# Nanobody substitutions at a helical face of ribosomal protein uL18

The target was bacterial uL18, a protein of the large ribosomal subunit: MSTRLIKKNRSKKKLDYDQHVVVVYRSNKNIVAQLIEPKTKKTLATANSYQEKGTKIERSTKVGLKMADIIKKKKITKVLFDRNGYLYHGRVKALAESIRENNVNI

The starting binder was a 118-residue nanobody (VHH): QVQLVESGGGLVRPGGSLRLSCAASGSPVSRLSMGWYRQAPGKQRELVARIYLAGVPYYADSVKGRFTISRDNAKNAVYLQMNSLKPEDTAVYYCNALSLSGGLREYWGQGTQVTVSS

Computed backbone of the complex, before any changes:
Amino acid sequence: MSTRLIKKNRSKKKLDYDQHVVVVYRSNKNIVAQLIEPKTKKTLATANSYQEKGTKIERSTKVGLKMADIIKKKKITKVLFDRNGYLYHGRVKALAESIRENNVNI
Amino acid sequence: QVQLVESGGGLVRPGGSLRLSCAASGSPVSRLSMGWYRQAPGKQRELVARIYLAGVPYYADSVKGRFTISRDNAKNAVYLQMNSLKPEDTAVYYCNALSLSGGLREYWGQGTQVTVSS
Repeated sequence: MSTRLIKKNRSKKKLDYDQHVVVVYRSNKNIVAQLIEPKTKKTLATANSYQEKGTKIERSTKVGLKMADIIKKKKITKVLFDRNGYLYHGRVKALAESIRENNVNI
Repeated sequence: QVQLVESGGGLVRPGGSLRLSCAASGSPVSRLSMGWYRQAPGKQRELVARIYLAGVPYYADSVKGRFTISRDNAKNAVYLQMNSLKPEDTAVYYCNALSLSGGLREYWGQGTQVTVSS
């Protein structure tokens, strides 16, 4: 790979990897948010709805709150939100809005 | 423009109760994430309680079980019921609203004094 292509690929990797990512996984009964480290793409933390009470929307909001708390405790100031191919409505929207409502920039 | 007006503060003895009200104008409260912050003399402003857009309440650990936040869409207001008050709850209490429309916008009321003293 040429030096120019290596620099271009690093520039793209920096754009892709300079931001932490919250990725969402949704099943019929549950929703999960994972915080992904930019360089290694390893999971730093997970928040899920398994033991949360309430409606699916309320439980999704609680997952977002838990994730926002983790992000703030790790002193991460900006995060990309990856809706993982789901439409931005319902449970996915509630989770993302909860993160934003807790002053995490997504 | 969202405008917030707090009321219901005052002087109360330890163990007493107060109910704070925050009347909102310029947006339905159903479209706002609303909460209460407090600031004691010489301390930084801290979040006490928030009711999220989805209607889910949040409470700081110091007030869990004693304070209840609620939203009344018909009156376009948010309330903070404060029970079992302690001297450490003494502060100016501020209503806060977040609008997510087009980006995060934050609004504050003028504050209402709560004093818990023997």

The site was a mostly helical surface of the target, with Glu58, Thr61, Lys62 and Leu65 on one side and Glu97, Arg100 and Glu101 on the other, followed by Asn102 and Asn103. The nanobody initially faced the first group with CDR2 and the second mainly with CDR3. Its Ser33, in CDR1, and the backbone of its Leu53 both hydrogen-bonded to target Glu101.

All structures and binding changes here were computed, and none was checked by experiment. Residues are numbered sequentially along each chain, not by an antibody scheme. Each mutant was built from the current lead, the best design up to that point, and compared with it.

## CDR2 and the helical face

The first mutant combined Y52F, V56F and L100Y. Tyr52 had touched target Thr61 and Glu101 and hydrogen-bonded to Asn102. Val56 had rested against target Glu58, Thr61 and Lys62, and Leu100 against target Glu97 and Arg100. The predicted loss was large, and no reliable complex emerged. Phe lacks the hydroxyl of Tyr, and the other two substitutions added bulk, but their effects could not be separated.

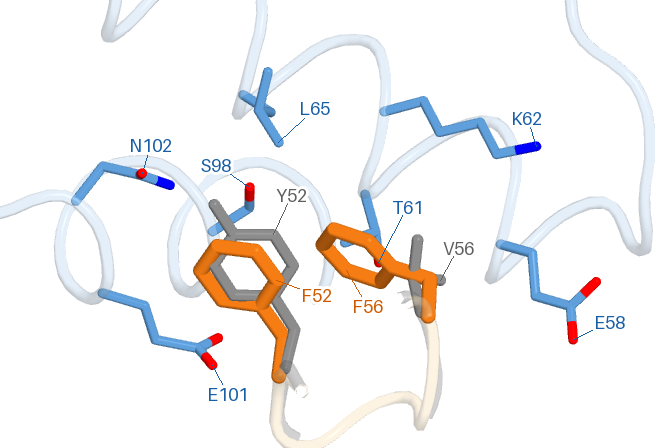
Y52F and V56F laid onto the earlier pose near target Thr61, Lys62 and Asn102, with old side chains gray, new ones orange and target residues blue. Here and below, any dashes link polar atoms that lie close in one sampled model; the text counts only contacts that most of the models share.

Next came A54Y, Y58G and L104H. Ala54 had grazed target Ile57 and Thr61, Tyr58 had lain against target Leu65, and Leu104 had brushed target Arg100 and Asn103. By the model, this mutant was far less likely to bind, and its placement was uncertain. A ring may not have fitted at 54, while Gly58 had no side chain to offer Leu65.

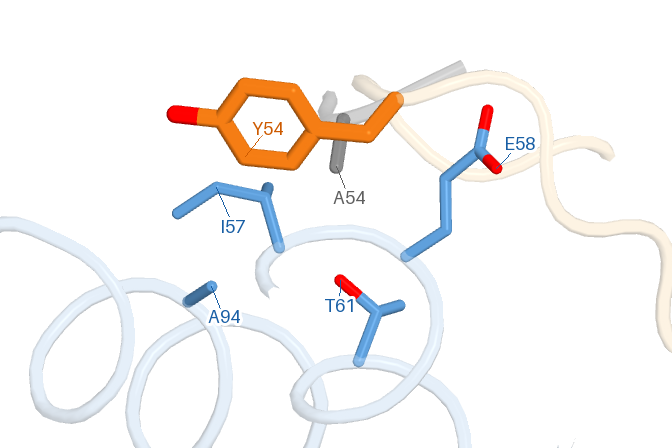
A54Y with target Ile57, Glu58, Thr61 and Ala94.

S33G, Y52E and G103S changed all three CDRs. Ser33 and Tyr52 had hydrogen-bonded to target Glu101 and Asn102 respectively, while Gly103 had only skimmed target Arg100. The predicted effect was strongly negative, with no dependable binding orientation. Removing a hydroxyl partner of Glu101 while placing another negative charge beside it was a plausible cause.

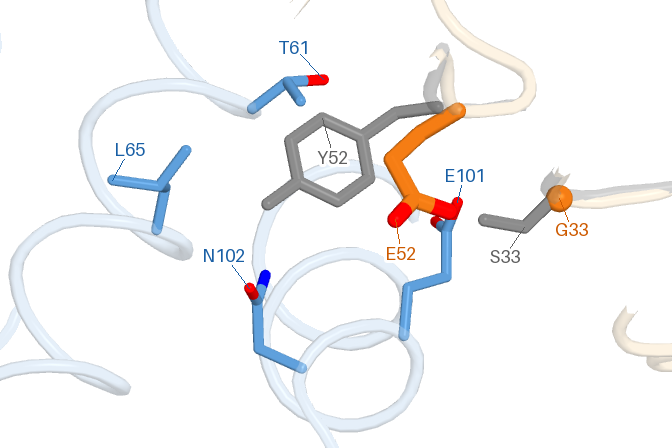
Y52E and S33G laid onto the earlier pose near target Thr61, Glu101 and Asn102.

## Around target Glu101

P57A was paired with L98K. Pro57 had made no consistent contact, whereas Leu98 had leaned against target Glu101. The modelled interface improved, and this mutant became the current lead. Lys98 kept that contact and added hydrogen bonds to the Glu101 backbone and to target Asn103. Its long side chain, tipped with a hydrogen-bond donor, seemed well suited to the end of a helix, where backbone carbonyls are exposed. Ala57 also stayed off the target, although an effect on loop shape remained possible.

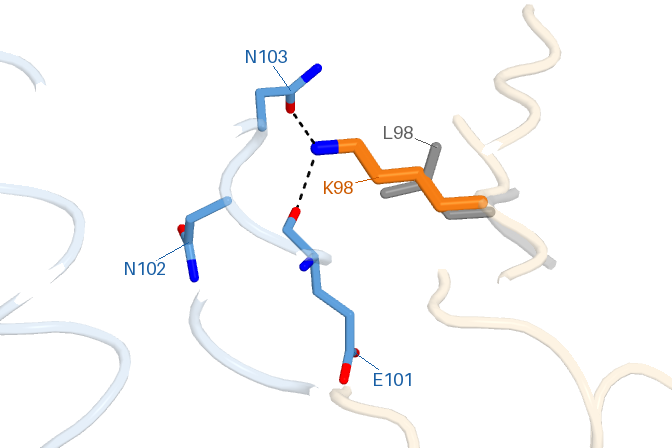
L98K with target Glu101, Asn102 and Asn103.

V56S, Y58I and L104I followed. In this lead, Val56 had contacted target Glu58 and Thr61, Tyr58 had met target Leu65, and Leu104 had lightly touched target Arg100 and Asn103. The result was a predicted loss. Ser56 gained a hydrogen bond to Thr61 and Ile104 sat more closely against its neighbours, but Ile58 contacted Lys62 in place of Leu65. The new contacts may not have compensated for uncovering that hydrophobic residue.

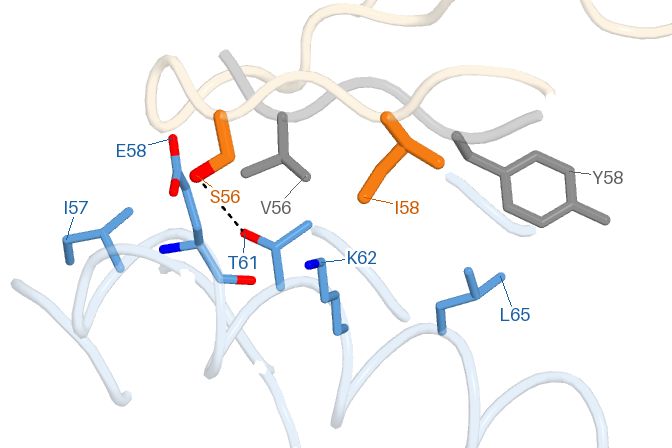
V56S and Y58I with target Glu58, Thr61, Lys62 and Leu65.

L53W and L100I replaced two leucines. Leu53 had met target Glu101 through both packing and a backbone hydrogen bond, and Leu100 had lain along target Glu97 and Arg100. The pair was expected to reduce affinity sharply, and the model could not settle on a complex. Trp is much larger than Leu, and Ile branches closer to the backbone, so either could have disturbed the fit.

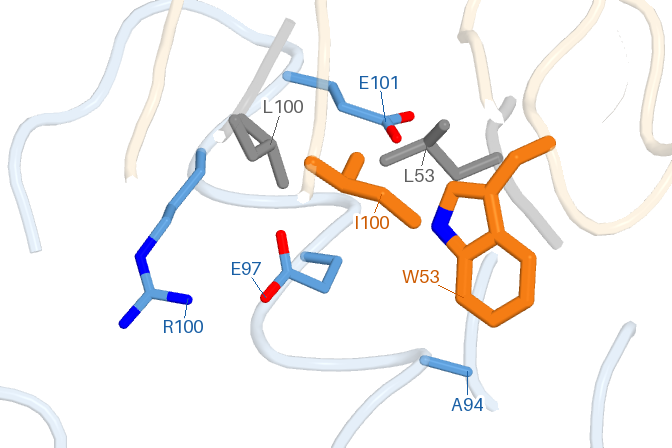
L53W and L100I with target Ala94, Glu97, Arg100 and Glu101.

Another mutant carried Y52F, A54S and L100Y. Tyr52 had spanned target Thr61, Leu65, Ser98 and Glu101 and hydrogen-bonded to Asn102. Ala54 had grazed target Ile57, Thr61 and Ala94, while Leu100 had touched target Glu97 and Arg100. The modelled interface deteriorated badly, leaving no trustworthy pose. Y52F and L100Y had also appeared in the first mutant, which cast suspicion on them without distinguishing between them.

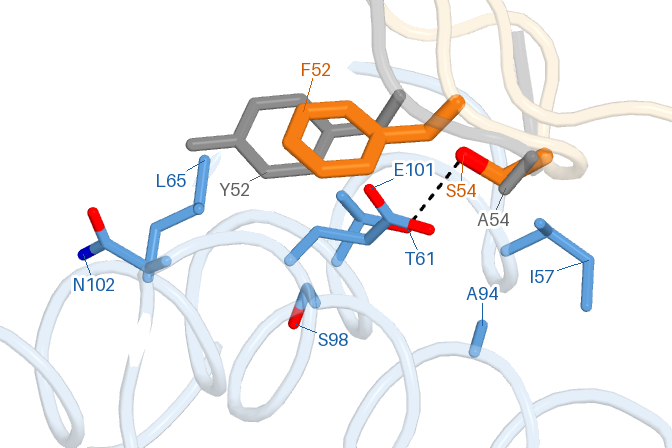
Y52F and A54S with target Ile57, Thr61, Ala94 and Asn102.

Y52Q, Y58T and G103E were then tested together. Tyr52 had reached from target Thr61 and Leu65 to its hydrogen-bond partner Asn102, Tyr58 had touched target Leu65, and Gly103 had lacked a regular contact. By the model, this mutant was more likely to bind, and it became the current lead. Gln52 hydrogen-bonded to both Ser98 and Asn102 of the target, Thr58 kept the Leu65 contact, and Glu103 just reached target Arg100. The nanobody's Ala54, Leu100 and Leu104 also gained contacts. A neutral amide able to both donate and accept hydrogen bonds probably suited position 52, and Glu103 may have added some charge attraction.

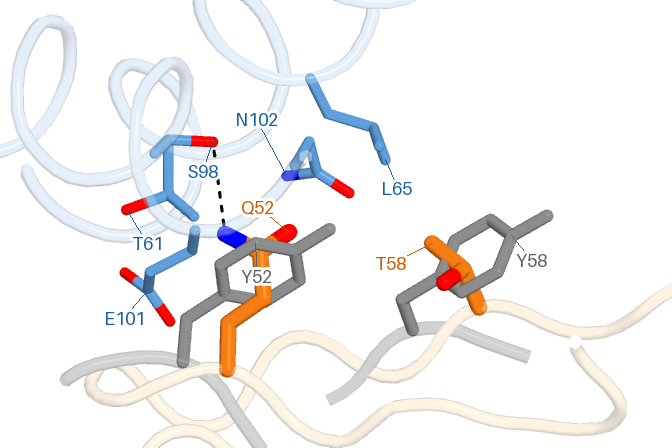
Y52Q and Y58T with target Thr61, Leu65, Ser98 and Asn102.

## Target Arg100 and the neighbouring helical surface

G102S, E103T and L104I altered three consecutive CDR3 residues. All had faced target Arg100: Gly102 with a backbone hydrogen bond, Glu103 with a glancing contact, and Leu104 with its side chain. The predicted effect was negative. Ile104 stayed against Arg100, but Ser102 lost the hydrogen bond and Thr103 made no lasting contact. Lys98 and Leu100 of the nanobody lost packing too. This suggested a shifted loop, perhaps because Gly allows backbone angles that other residues disfavor.

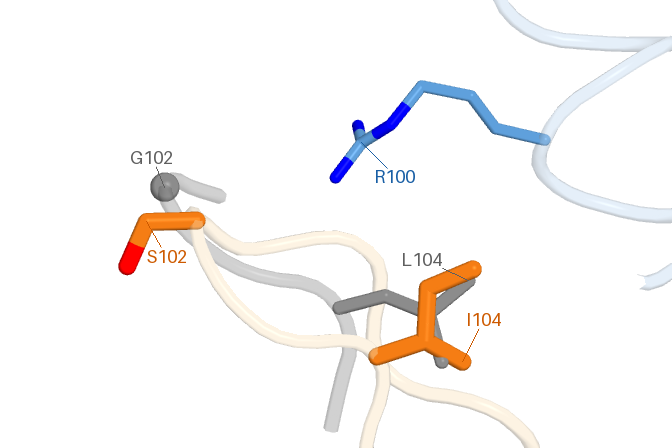
L104I and G102S with target Arg100.

Q52Y and K98L restored two starting residues. Gln52 had hydrogen-bonded to target Ser98 and Asn102, while Lys98 had contacted target Glu101 and hydrogen-bonded to Asn103. This combination was expected to reduce affinity. Tyr52 kept only the Asn102 hydrogen bond, and Leu98 touched Glu101 but could not bond to Asn103. Leu100 gained a backbone bond to target Arg100, while Ala54 and Leu104 lost packing. The loss was consistent with a useful role for Lys98, although it did not isolate one.

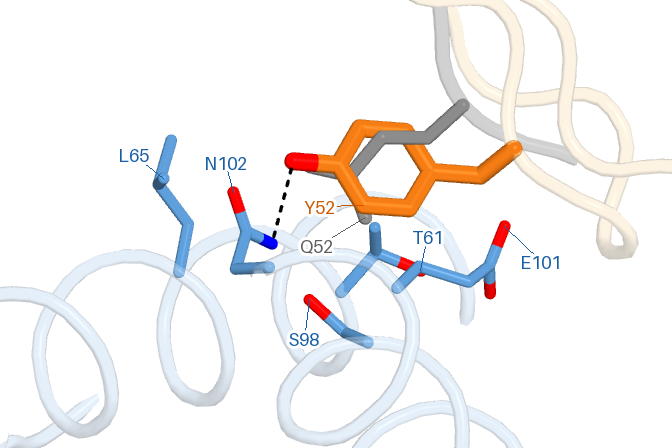
Q52Y with target Thr61, Ser98, Glu101 and Asn102.

Q52E came with G102I. Besides its hydrogen bonds, Gln52 had touched target Thr61 and Glu101, and the Gly102 backbone had bonded to target Arg100. A large predicted loss followed, with no credible docking arrangement. Glu has nearly the shape of Gln, but it cannot normally donate side-chain hydrogen bonds and would repel Glu101. The bulky Ile102 may also have strained CDR3.

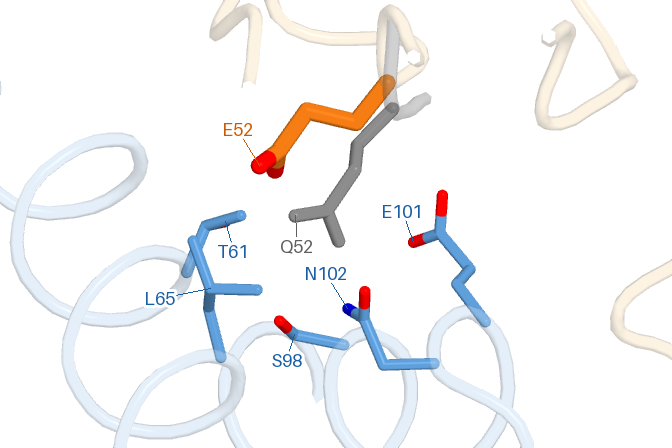
Q52E laid onto the earlier pose near target Ser98, Glu101 and Asn102.

L53F and V56T were both in CDR2. Leu53 had rested on target Glu101 and bonded to it through the backbone, while Val56 had contacted target Glu58, Thr61 and Lys62. The model rated this mutant far less likely to bind and could not place it reliably. Thr is about the size of Val but more polar. As with Trp earlier, a ring at 53 may have crowded the close approach to Glu101.

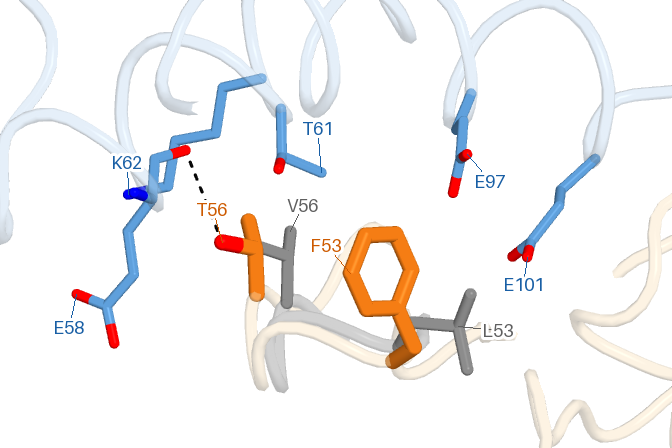
L53F and V56T with target Glu58, Thr61, Glu97 and Glu101.

R50K was combined with L100S. Arg50 had hydrogen-bonded to the backbone of target Glu101, and Leu100 had covered target Glu97, Arg100 and Glu101. The modelled interface deteriorated. Lys50 bonded to target Asn102 instead, Ser100 only grazed Glu97, and Lys98 and Leu104 lost packing. Ser was probably too short to cover the aliphatic stems of those charged target residues.

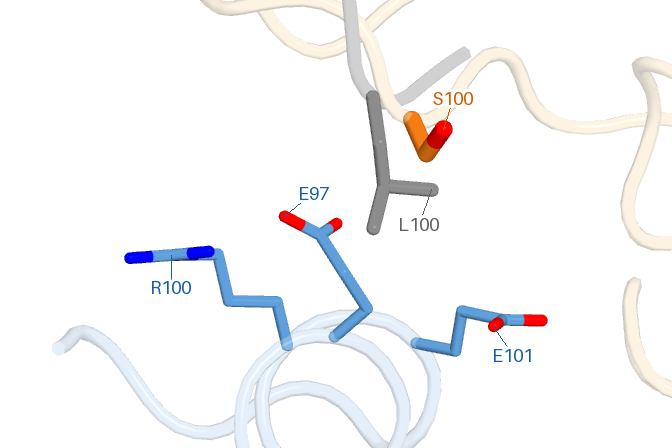
L100S with target Glu97, Arg100 and Glu101.

## The Thr61–Leu65 patch and the CDR3 contacts

Q52Y, V56Y and T58Y placed three tyrosines in CDR2. Gln52 had bonded to target Ser98 and Asn102, Val56 had touched target Glu58, Thr61 and Lys62, and Thr58 had met target Leu65. The result was a predicted gain, making this the current lead. Tyr56 kept the contacts of Val and extended to Leu65. Tyr52 lay against Thr61, Leu65 and Glu101 without either hydrogen bond, while Tyr58 had no stable contact. Elsewhere, Leu53 reached target Glu97, Ala54 moved from target Thr61 to Ala94, and Leu100 gained a backbone bond to target Arg100, which Leu104 left. Broader aromatic coverage of the helix probably outweighed the lost bonds.

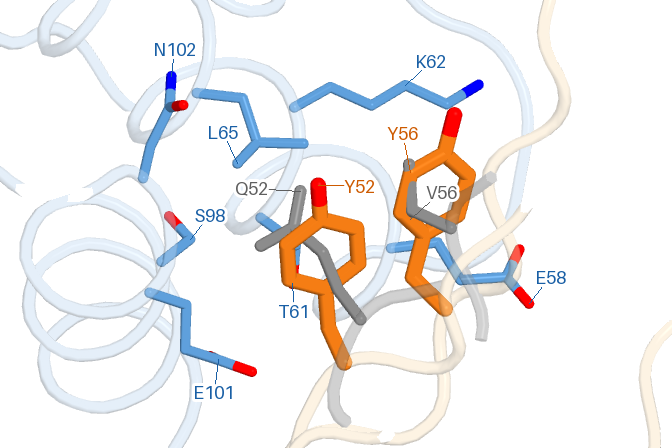
Q52Y and V56Y with target Glu58, Thr61, Lys62, Leu65 and Glu101.

K98N and L100D were tried on this background. Lys98 had bonded to target Asn103 and the Glu101 backbone. Leu100 had covered target Glu97, Arg100 and Glu101 and formed a backbone bond to Arg100. The predicted effect was strongly negative, and the binding mode was unresolved. Asn probably lacked the reach of Lys, while Asp would have put a negative charge near two glutamates.

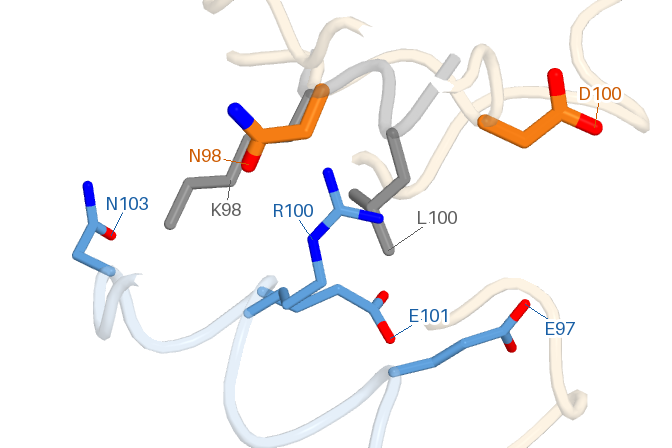
L100D and K98N laid onto the earlier pose near target Glu97, Arg100, Glu101 and Asn103.

A54S, Y56F and L100Y came next. Ala54 had touched target Ala94, Tyr56 had stretched across target Glu58, Thr61, Lys62 and Leu65, and Leu100 had lain over target Glu97, Arg100 and Glu101. These substitutions were expected to reduce affinity greatly. As with every mutant containing L100Y, no convincing complex formed. The ring may have been too large, although it was never tested alone.

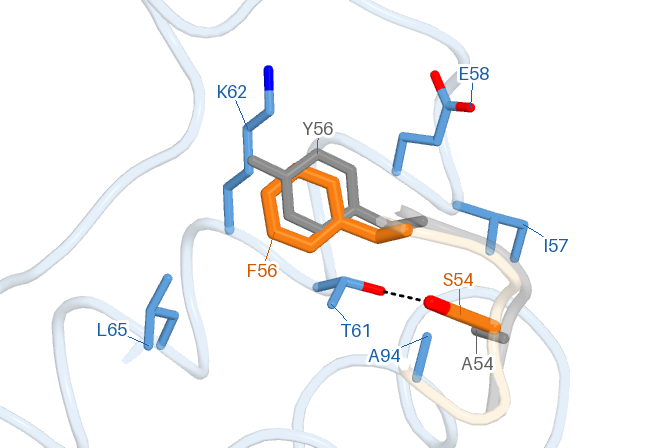
Y56F and A54S with target Glu58, Thr61, Leu65 and Ala94.

A54S and Y56F were also combined with K98R. Ala54 had contacted target Ala94, Tyr56 the target patch from Glu58 to Leu65, and Lys98 target Glu101 and Asn103. The predicted loss was again large, but this time the contacts could be read. Ser54 hydrogen-bonded to Thr61 in place of touching Ala94. Arg98 kept the Glu101 backbone bond but lost the bond to Asn103. Both Phe56 and Tyr52 lost Leu65, although Tyr52 regained its bond to target Asn102. Exposing Leu65 may have mattered, but these shifts did not fully explain the size of the loss.

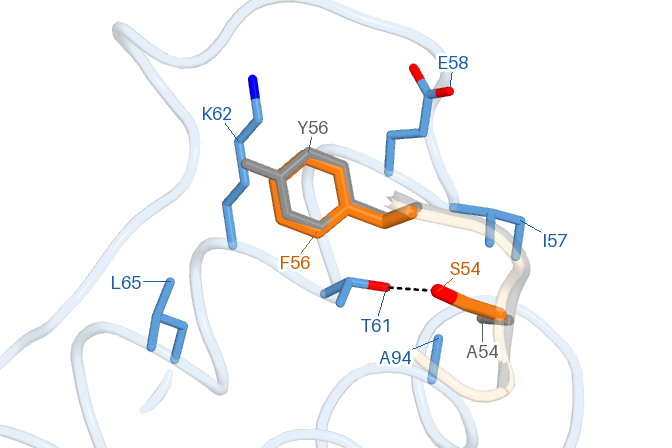
Y56F and A54S with target Thr61, Lys62, Leu65 and Ala94.

## What this target wants from a binder

The best design overall came from the three-tyrosine mutant and differed from the start by V56Y, P57A, L98K and G103E. It was predicted to be far more likely to bind than the starting nanobody, and its interface was modelled with confidence.

Its sequence was: QVQLVESGGGLVRPGGSLRLSCAASGSPVSRLSMGWYRQAPGKQRELVARIYLAGYAYYADSVKGRFTISRDNAKNAVYLQMNSLKPEDTAVYYCNAKSLSGELREYWGQGTQVTVSS

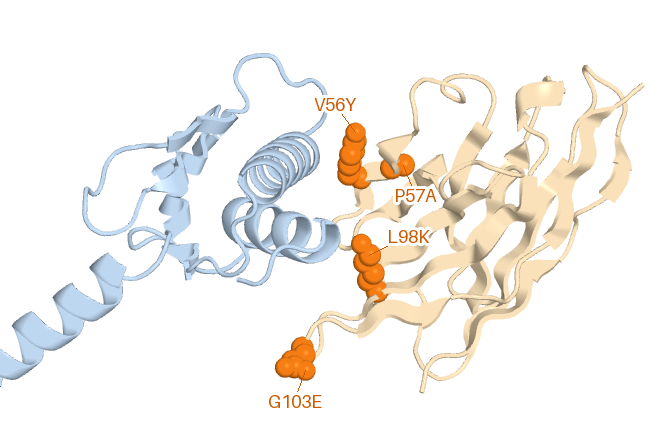
The whole final complex, with the target pale blue, the nanobody pale orange and side chains that differ from the start as orange spheres.

The predictions favored surrounding target Glu101 with hydrogen bonds from Ser33, the Leu53 backbone and Lys98, whose long side chain also reached target Asn103. They favored Leu100 across the stems of target Glu97, Arg100 and Glu101, with Gly102 offering a backbone bond to Arg100. On the other side, they favored covering target Thr61 and Leu65 with Tyr52 and Tyr56, and keeping a small Ala54 against target Ala94. Gln also served at 52 when Thr58 touched Leu65.

The predictions disfavored acidic residues at 52 or 100, rings at 53, 54 or 100, and replacing Gly102 or Lys98. Even conservative changes such as Tyr to Phe at 52 or 56 appeared only in mutants with large predicted losses. Because substitutions always came in groups, these preferences remained inferences. Overall, the model favored keeping Leu65 covered and giving Glu101 hydrogen-bond donors without adding negative charge beside it.